# Substitutions in an antibody Fv designed against UPF0235 protein Poly24_46580

Target, UPF0235 protein Poly24_46580 from Pirellulaceae: MIETTPRENQLIFAIHVSAGSRRNEVGGQHDGALRVAVTQAPEKGKANAAIIKLLAKTLGISKSQLEIISGDTHRRKTIAASQIDPHEIDQQLQTLSTKG

Starting Fv: VH: QVQLVESGGGVVRPGRSLRLSCAASGFTLSKHNMNWVRQAPGKGLEWVAYIWTTDGYAYYRDSVKGRFTISRDDSKNTLYLQMNSLRTEDTAVYYCAREERLKVGGVEGASSFDVWGLGTTVTVSS VL: DIVMTQSPLSLSVTPGEPASISCRSSQSLLFGKGNSFLDWYLQKPGHSPQLLIYLASNRFSGVPDRFSGSGSGTEYTLKISRVEAEDVGVYYCMQNRKSPLTFGQGTKLEIK

Backbone model:
Amino acid sequence: MIETTPRENQLIFAIHVSAGSRRNEVGGQHDGALRVAVTQAPEKGKANAAIIKLLAKTLGISKSQLEIISGDTHRRKTIAASQIDPHEIDQQLQTLSTKG
Amino acid sequence: QVQLVESGGGVVRPGRSLRLSCAASGFTLSKHNMNWVRQAPGKGLEWVAYIWTTDGYAYYRDSVKGRFTISRDDSKNTLYLQMNSLRTEDTAVYYCAREERLKVGGVEGASSFDVWGLGTTVTVSS
Amino acid sequence: DIVMTQSPLSLSVTPGEPASISCRSSQSLLFGKGNSFLDWYLQKPGHSPQLLIYLASNRFSGVPDRFSGSGSGTEYTLKISRVEAEDVGVYYCMQNRKSPLTFGQGTKLEIK
Repeated sequence: MIETTPRENQLIFAIHVSAGSRRNEVGGQHDGALRVAVTQAPEKGKANAAIIKLLAKTLGISKSQLEIISGDTHRRKTIAASQIDPHEIDQQLQTLSTKG
Repeated sequence: QVQLVESGGGVVRPGRSLRLSCAASGFTLSKHNMNWVRQAPGKGLEWVAYIWTTDGYAYYRDSVKGRFTISRDDSKNTLYLQMNSLRTEDTAVYYCAREERLKVGGVEGASSFDVWGLGTTVTVSS
Repeated sequence: DIVMTQSPLSLSVTPGEPASISCRSSQSLLFGKGNSFLDWYLQKPGHSPQLLIYLASNRFSGVPDRFSGSGSGTEYTLKISRVEAEDVGVYYCMQNRKSPLTFGQGTKLEIK
């Protein structure tokens, strides 16, 4: 199960990132964080931009609605999704928490 | 055994207030999103509000927003619906319902109403 | 708001015969591949609603296998392969894809 914190029109959640993967993919969980894999190298900024793009596509929202608010560390990052329905996005995240 | 029991319904005039209670047993209420759903006489089901497991984030249907407040008391394992400025169109049986994340072949994410209370009747008449 | 539309609104069935209830949503309830956020509930006369089907096609615990759900996107169907007297009541679809959560109008099932 993905740990989520709702606010009005906003949802806070964690991701566990693998950079330099063979393919982009979203699914599964690690210690309450959603697993996210991107093909971009772990170089500063490149992986983060790819993560936001992939999450936006996966959740059906715009990139401007997503922000990494902490955890510029390699693996675990905290994401804020804004201008969204928290109940909707939480259900999507929980659906994604198992590998499909 | 898991159970939800509502109370606090009654007959009141428009503009008055009521507080509904929903006592939970057999599970920890604060570990589930909780909902109020109502049913006007001879009509279908209408979702009213939910309250989130953590932080008590709440969301309301437009027609009750600003008048109704969903809350819970974790020490009493009880959900509440404070209904202010009642209108005749609020007349209904009110159910509380537990959300559960149901699995499909190990997939989580379905938030369905797996346990319903018995209902309590609110009549708002002029 | 996502509008849920059921048909028929009323159904009279001979015991042992099949029944079919349709539910259409004003927006897609699909997320990803095959995840449709659509539940079916039964409210028996004088009782609270009870969950029958979740995620469009999955029977809730204790629901007889004569109940089945299907559909995707905006169109969903509940089928009862052989109607029994205990199946009498009002059937509701509900979407939990987006807030506010919304129900269909209900389909009343009666025995002939």

The site centers on the target's C-terminal helix, P86 to T98, together with the preceding D85 and the N-terminal residues M1, P6 and R7. Binder residues carry the prefix H: (heavy chain) or L: (light chain), target residues have no prefix, and numbering is sequential along each chain.

All structures and outcomes here are computed, not measured, and real binding may differ. Each round modifies the template, the best design so far, and is compared with it.

## Round 1: H:Y57T and L:S99H

H:Y57 in CDR-H2 lies against P6, R7 and P86, while L:S99 in CDR-L3 hydrogen-bonds to D85. With these substitutions, predicted binding comes out far weaker than for the template, which stays unchanged. The variant has no reliable modelled pose, so lost ring packing and a disrupted D85 bond are only possible causes.

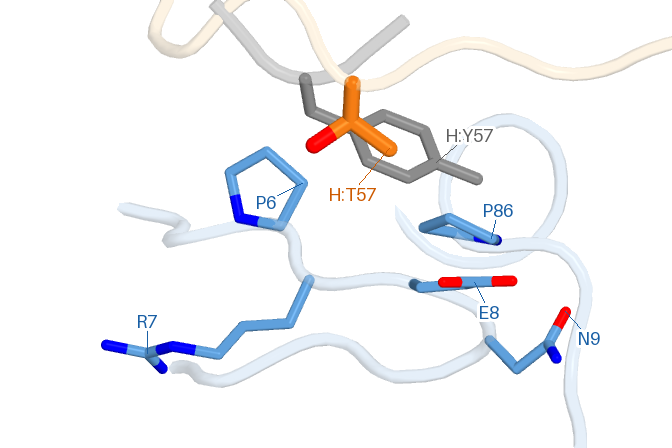
H:Y57T is shown near P6, R7 and P86, with the old side chain gray, the new one orange and target residues blue. Throughout, dashed lines are the polar contacts of just the one model drawn; only those that persist from model to model count as bonds in the text.

## Round 2: H:E99S and L:L101I

H:E99 in CDR-H3 hydrogen-bonds to H87, which L:L101 in CDR-L3 only grazes. In the modelled complex, this pair is an affinity-enhancing change and enters the template. H:S99 makes no consistent contact and L:I101 remains peripheral, but L:N96 gains a backbone hydrogen bond to H87. The histidine may settle better against the light chain, though neither substitution is tested alone.

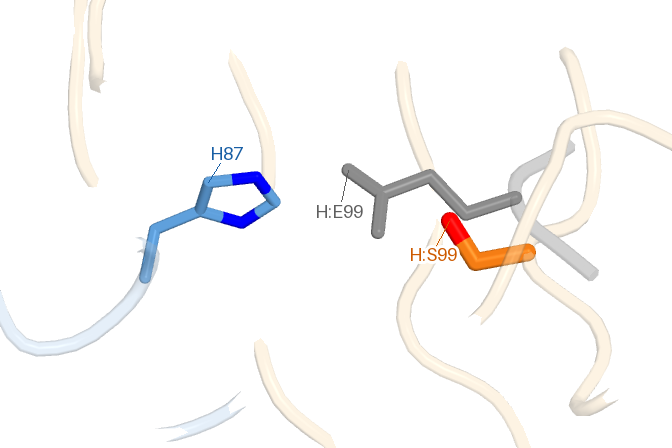
H:E99S is shown beside H87.

## Round 3: L:N96Y and L:R97G

In CDR-L3, L:N96 hydrogen-bonds to H87 and Q91, and L:R97 forms a salt bridge with E88. Carrying both substitutions, the binder is expected to attach much less firmly, and neither is kept. L:Y96 retains Q91 but loses the H87 bonds, L:G97 cannot form the salt bridge, and L:S99 loses its backbone bond to D85. Disruption of this polar network probably explains the drop.

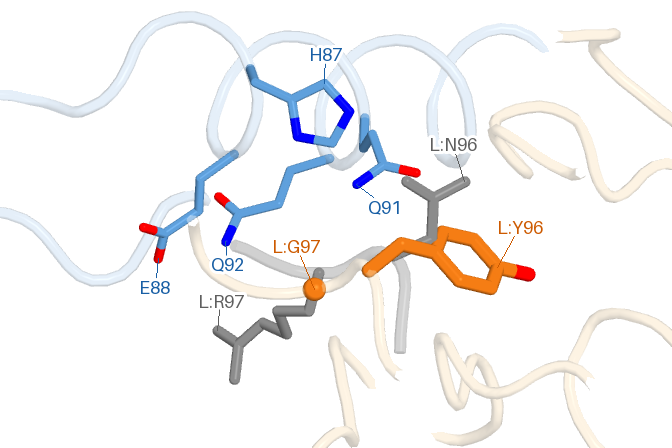
L:N96Y and L:R97G are shown with H87, E88, Q91 and Q92.

## Round 4: L:N96H and L:S99R

L:N96 bonds to H87 and Q91, and L:S99 to D85. Within the binder, this change greatly decreases predicted affinity and is discarded. No dependable pose emerges. Arginine could in principle pair with D85, but the larger side chains may not fit this loop.

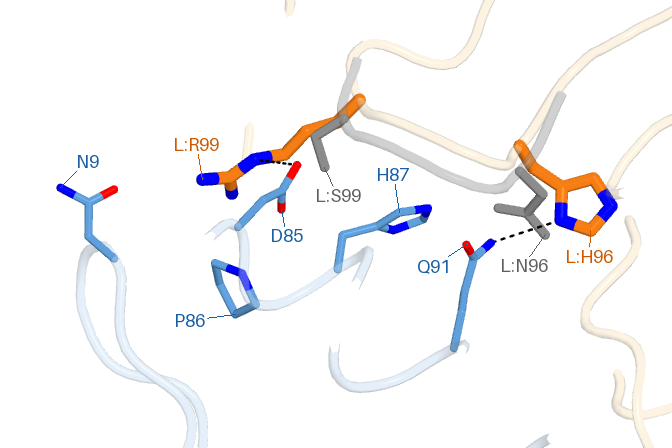
L:N96H and L:S99R are shown near D85, H87 and Q91.

## Round 5: H:R101F and H:E108Q

In CDR-H3, H:R101 contacts M1 and Q94 and forms a salt bridge with D90, while H:E108 skims Q94, S97 and T98. Computed affinity following these substitutions increases relative to the template, and both are carried forward.

H:F101 gives up the salt bridge but covers M1, Q94, T95 and T98. H:Q108 and H:V107 gain backbone hydrogen bonds to T98, and H:V107 also reaches L96 and K99. A closer fit around the end of the helix apparently outweighs the lost charge pair.

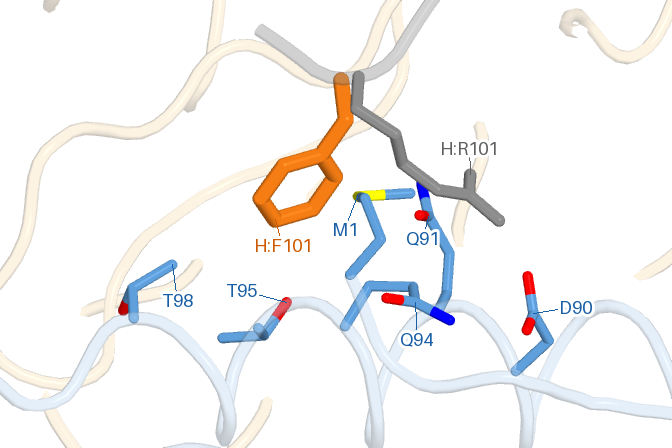
H:R101F is shown among M1, D90, Q94, T95 and T98.

## Round 6: H:F101K and L:N96G

H:F101 covers M1, Q94, T95 and T98, and L:N96 has a backbone bond to H87. For this pair, the predicted binding verdict is unfavorable, and the template stands. H:K101 restores the D90 salt bridge but leaves T95 and T98, and H:V107 loses its contacts with L96 and T98. L:G96 makes backbone bonds to H87 and Q91. Packing again seems more valuable than the salt bridge, although glycine's flexibility may also contribute.

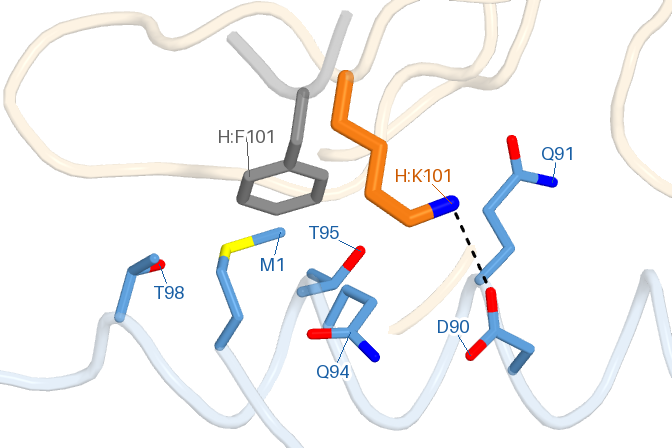
H:F101K is shown among M1, D90, Q94, T95 and T98.

## Round 7: H:G106P and H:G109S

These CDR-H3 glycines make backbone hydrogen bonds, H:G106 to T98 and H:G109 to T95. With both replaced, modelled binding comes out far weaker than for the template, so the glycines stay. H:P106 still bonds to T98, but H:S109 disengages, and neighboring residues lose contacts with Q91, T95 and L96. The loop may need a conformation that glycine adopts most easily.

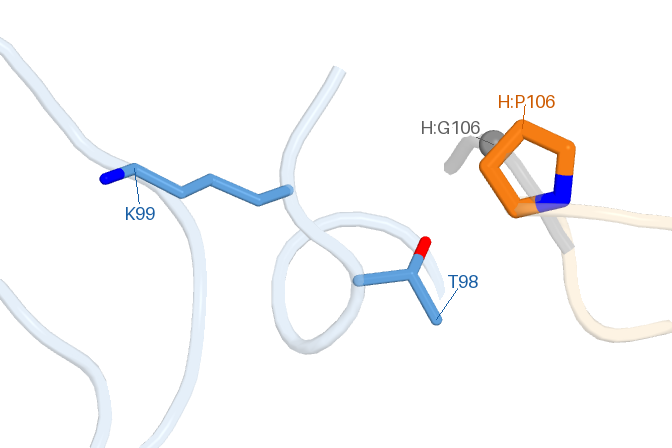
H:G106P is shown near T98 and K99, with the old binder laid onto the new pose.

## Round 8: H:Q108H and L:N35L

H:Q108 has a backbone bond to T98, and L:N35 in CDR-L1 rests on T95. In the predicted complex, this is a strongly affinity-reducing change and is not retained. H:H108 adds contacts with M1 and T95, yet L:L35 scarcely reaches T95, H:F101 loses T95 and T98, and H:K103 loses T98. The new contacts may displace more useful ones.

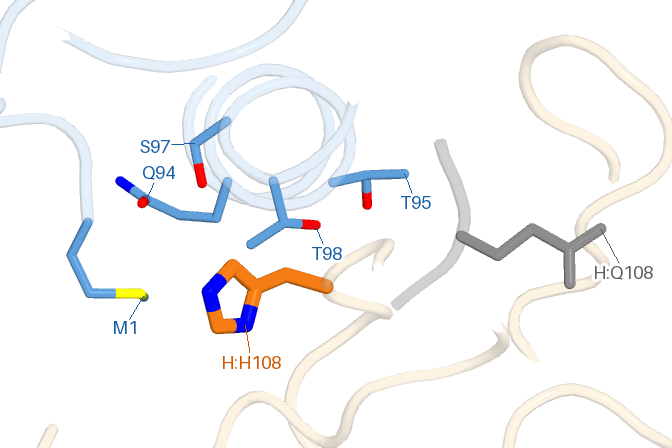
H:Q108H is shown near M1, T95 and T98, with the old binder laid onto the new pose.

## Round 9: H:W52V and L:R97H

H:W52 in CDR-H2 spans P6, L11, P86 and D90, and L:R97 pairs with E88. Carrying these substitutions, the binder is predicted to attach far less firmly, and both are dropped. Its placement is uncertain, but valine probably cannot cover the tryptophan's footprint, and a mostly neutral histidine is a poor partner for glutamate.

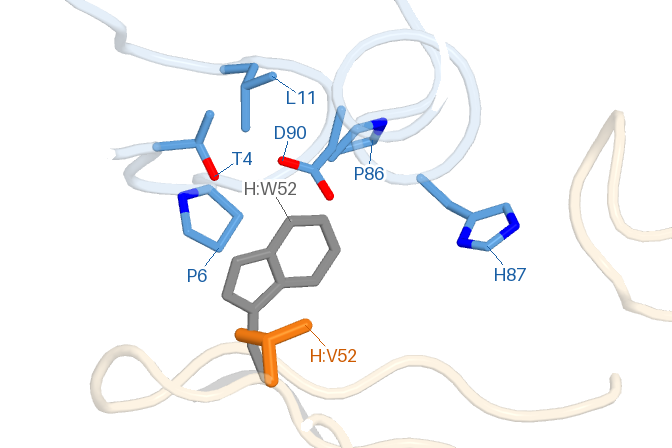
H:W52V is shown near P6, L11, P86 and D90, with the variant laid onto the template's pose.

## Round 10: H:T54M and H:A110L

H:T54 in CDR-H2 brushes T4, T5 and P6, and H:A110 in CDR-H3 brushes Q91. This change sharply decreases the binder's computed affinity, leaving the template as it is. H:M54 finds no stable contact. H:L110 presses on Q91, while H:F101 and H:K103 both leave T98, suggesting that added bulk shifts the loop.

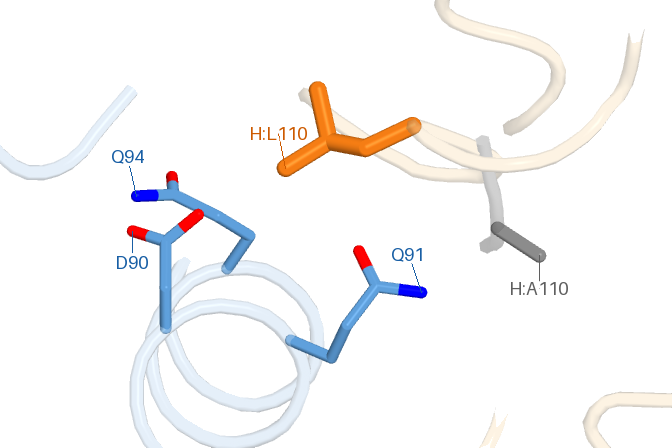
H:A110L is shown near D90, Q91 and Q94, with the old binder laid onto the new pose.

## Round 11: H:S111N and L:F31P

H:S111 in CDR-H3 has a backbone bond to Q91, and L:F31 in CDR-L1 lies across Q92, T95 and L96. Predicted affinity following these substitutions falls far below the template's, and neither is adopted. H:N111 keeps its bond, but L:P31 only grazes Q92, and H:F101 loses T95 and T98. Removing the aromatic ring from the helix is a plausible cause.

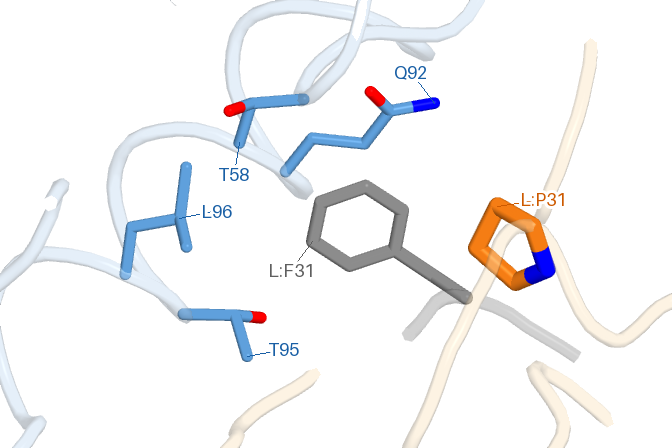
L:F31P is shown with T58, Q92, T95 and L96.

## Round 12: H:W52L and H:G105L

H:W52 contacts P6, L11, P86 and D90, whereas H:G105 in CDR-H3 hardly meets T98. For this pair, the computed binding verdict is highly unfavorable, and the template is kept. H:L52 retains only P6, H:L105 has no lasting contact, and H:V107 releases L96, T98 and K99. Leucine seems too small to replace the tryptophan, and losing the glycine may rearrange CDR-H3.

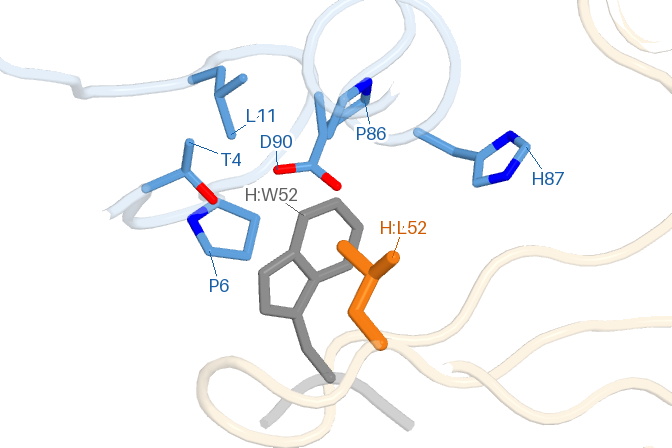
H:W52L is shown with P6, L11, P86 and D90.

## Round 13: H:Y57W and L:S99H

H:Y57 rests on P6 and R7, and L:S99 bonds to D85. With these substitutions, expected binding comes out far weaker than for the template, and they are set aside. No pose is reliable enough to interpret. L:S99H is shared with round 1 and is therefore suspect, but it is not separated from the loss of the tyrosine.

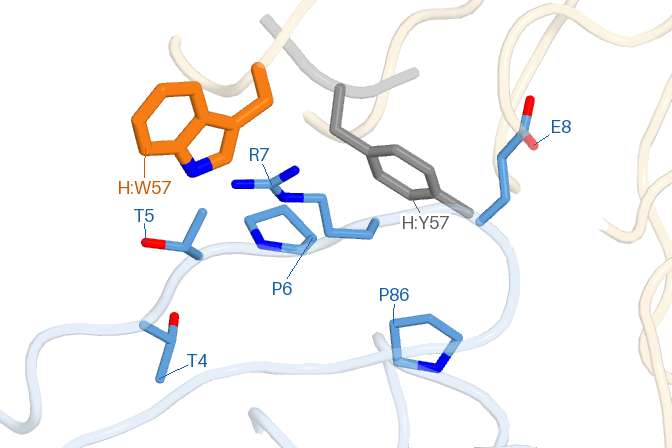
H:Y57W is shown near P6, R7 and P86.

## Round 14: H:Y57N and L:N35S

H:Y57 touches P6 and R7, and L:N35 touches T95. In the modelled complex, this is a strongly affinity-reducing change and is not carried forward. H:N57 keeps only P6, L:S35 nearly loses T95, and H:V107 disengages from L96, T98 and K99. New light-chain packing on H87 and T95 apparently cannot compensate for the shorter side chains.

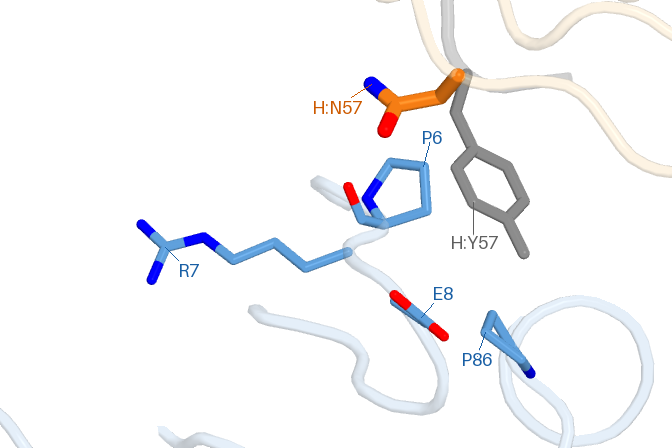
H:Y57N is shown near P6, R7, E8 and P86.

## Round 15: L:F37V and L:R97Q

L:F37 in CDR-L1 sits against Q91, and L:R97 pairs with E88. Carrying both substitutions, the binder is expected to attach much less firmly, so the template remains. The pose is unresolved. Valine's shorter reach and glutamine's lack of charge could each weaken contact with the helix.

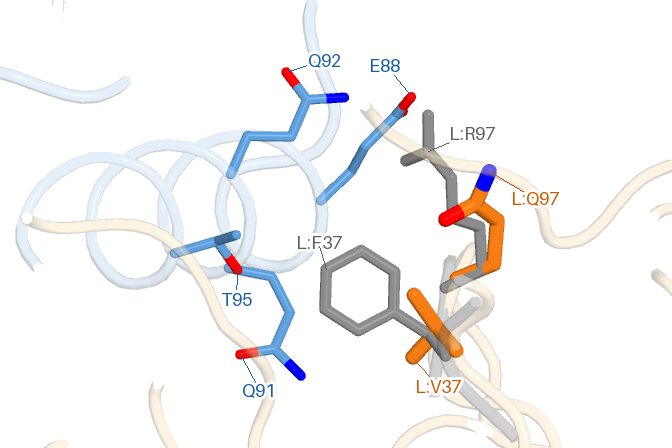
L:F37V and L:R97Q are shown near E88 and Q91, with the variant laid onto the template's pose.

## Round 16: H:K103Y and L:I101E

H:K103 in CDR-H3 leans on T98, and L:I101 lightly touches H87. This change greatly decreases the binder's predicted affinity and is rejected. Without a trustworthy pose, contacts cannot explain the result, although placing a charge at a formerly hydrophobic position may be costly.

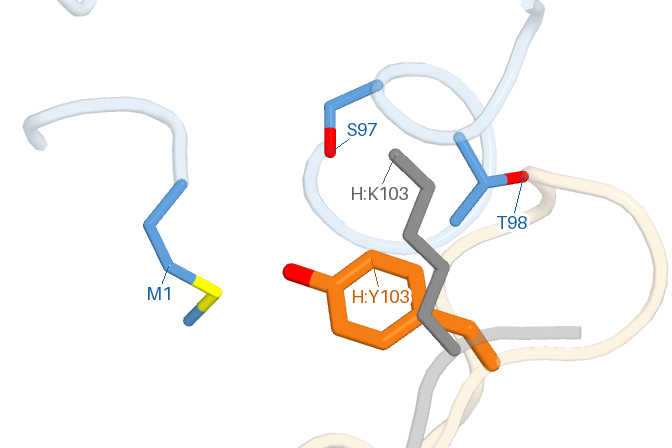
H:K103Y is shown near M1, S97 and T98, with the variant laid onto the template's pose.

## Round 17: H:V107T and L:I101L

H:V107 contacts L96 and K99 and has a backbone bond to T98, while L:I101, which reverts here to leucine, grazes H87. Modelled affinity following these substitutions increases relative to the template, and both are kept. H:T107 preserves the valine's contacts, L:L101 now rests against H87, and L:R97 adds packing with E88. The gain may reflect this closer light-chain fit, or threonine's polarity suiting the end of the helix.

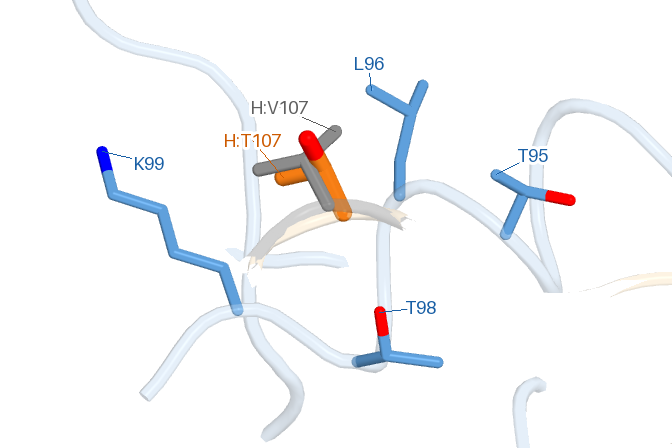
H:V107T is shown with T95, L96, T98 and K99.

## Final design: H:E99S, H:R101F, H:V107T and H:E108Q

The round 17 variant is the best overall and is predicted to bind far more strongly than the starting Fv.

Final Fv: VH: QVQLVESGGGVVRPGRSLRLSCAASGFTLSKHNMNWVRQAPGKGLEWVAYIWTTDGYAYYRDSVKGRFTISRDDSKNTLYLQMNSLRTEDTAVYYCARSEFLKVGGTQGASSFDVWGLGTTVTVSS VL: DIVMTQSPLSLSVTPGEPASISCRSSQSLLFGKGNSFLDWYLQKPGHSPQLLIYLASNRFSGVPDRFSGSGSGTEYTLKISRVEAEDVGVYYCMQNRKSPLTFGQGTKLEIK

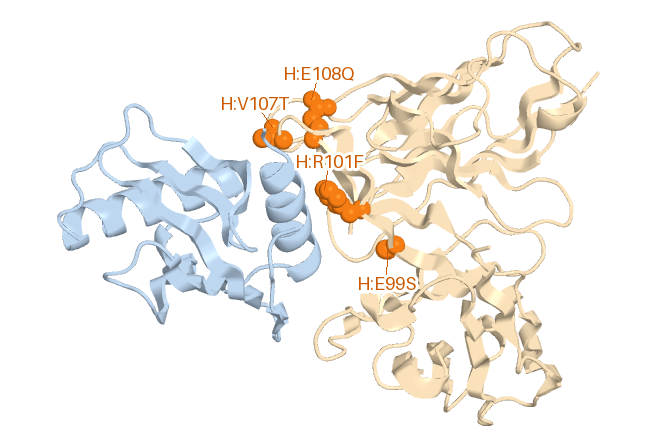
The final complex is shown with the target pale blue, the binder pale orange and side chains that differ from the start as orange spheres.

## What the predictions favor

Because substitutions come in pairs, preferences at single positions are inferences. The predictions favor aromatic coverage of the site: H:W52 and H:Y57 over P6 and P86, L:F31 and L:F37 along the helix, and H:F101 across M1, Q94, T95 and T98. They also favor a CDR-H3 that wraps the helix end through backbone hydrogen bonds, with glycine at H:106 and H:109, threonine at H:107, glutamine at H:108 and a small residue at H:110.

At the start of the helix, the preference is for a compact polar network: L:S99 with D85, L:N96 with H87 and Q91, and a positively charged L:R97 with E88. A small, neutral residue suits H:99, and an aliphatic one suits L:101 beside H87.

The predictions argue against shrinking the aromatic residues, replacing the loop glycines, enlarging L:96 or L:99, and removing the E88 salt bridge. Extra contacts, even a salt bridge to D90, appear not to help when they cost H:F101's packing on T95 and T98.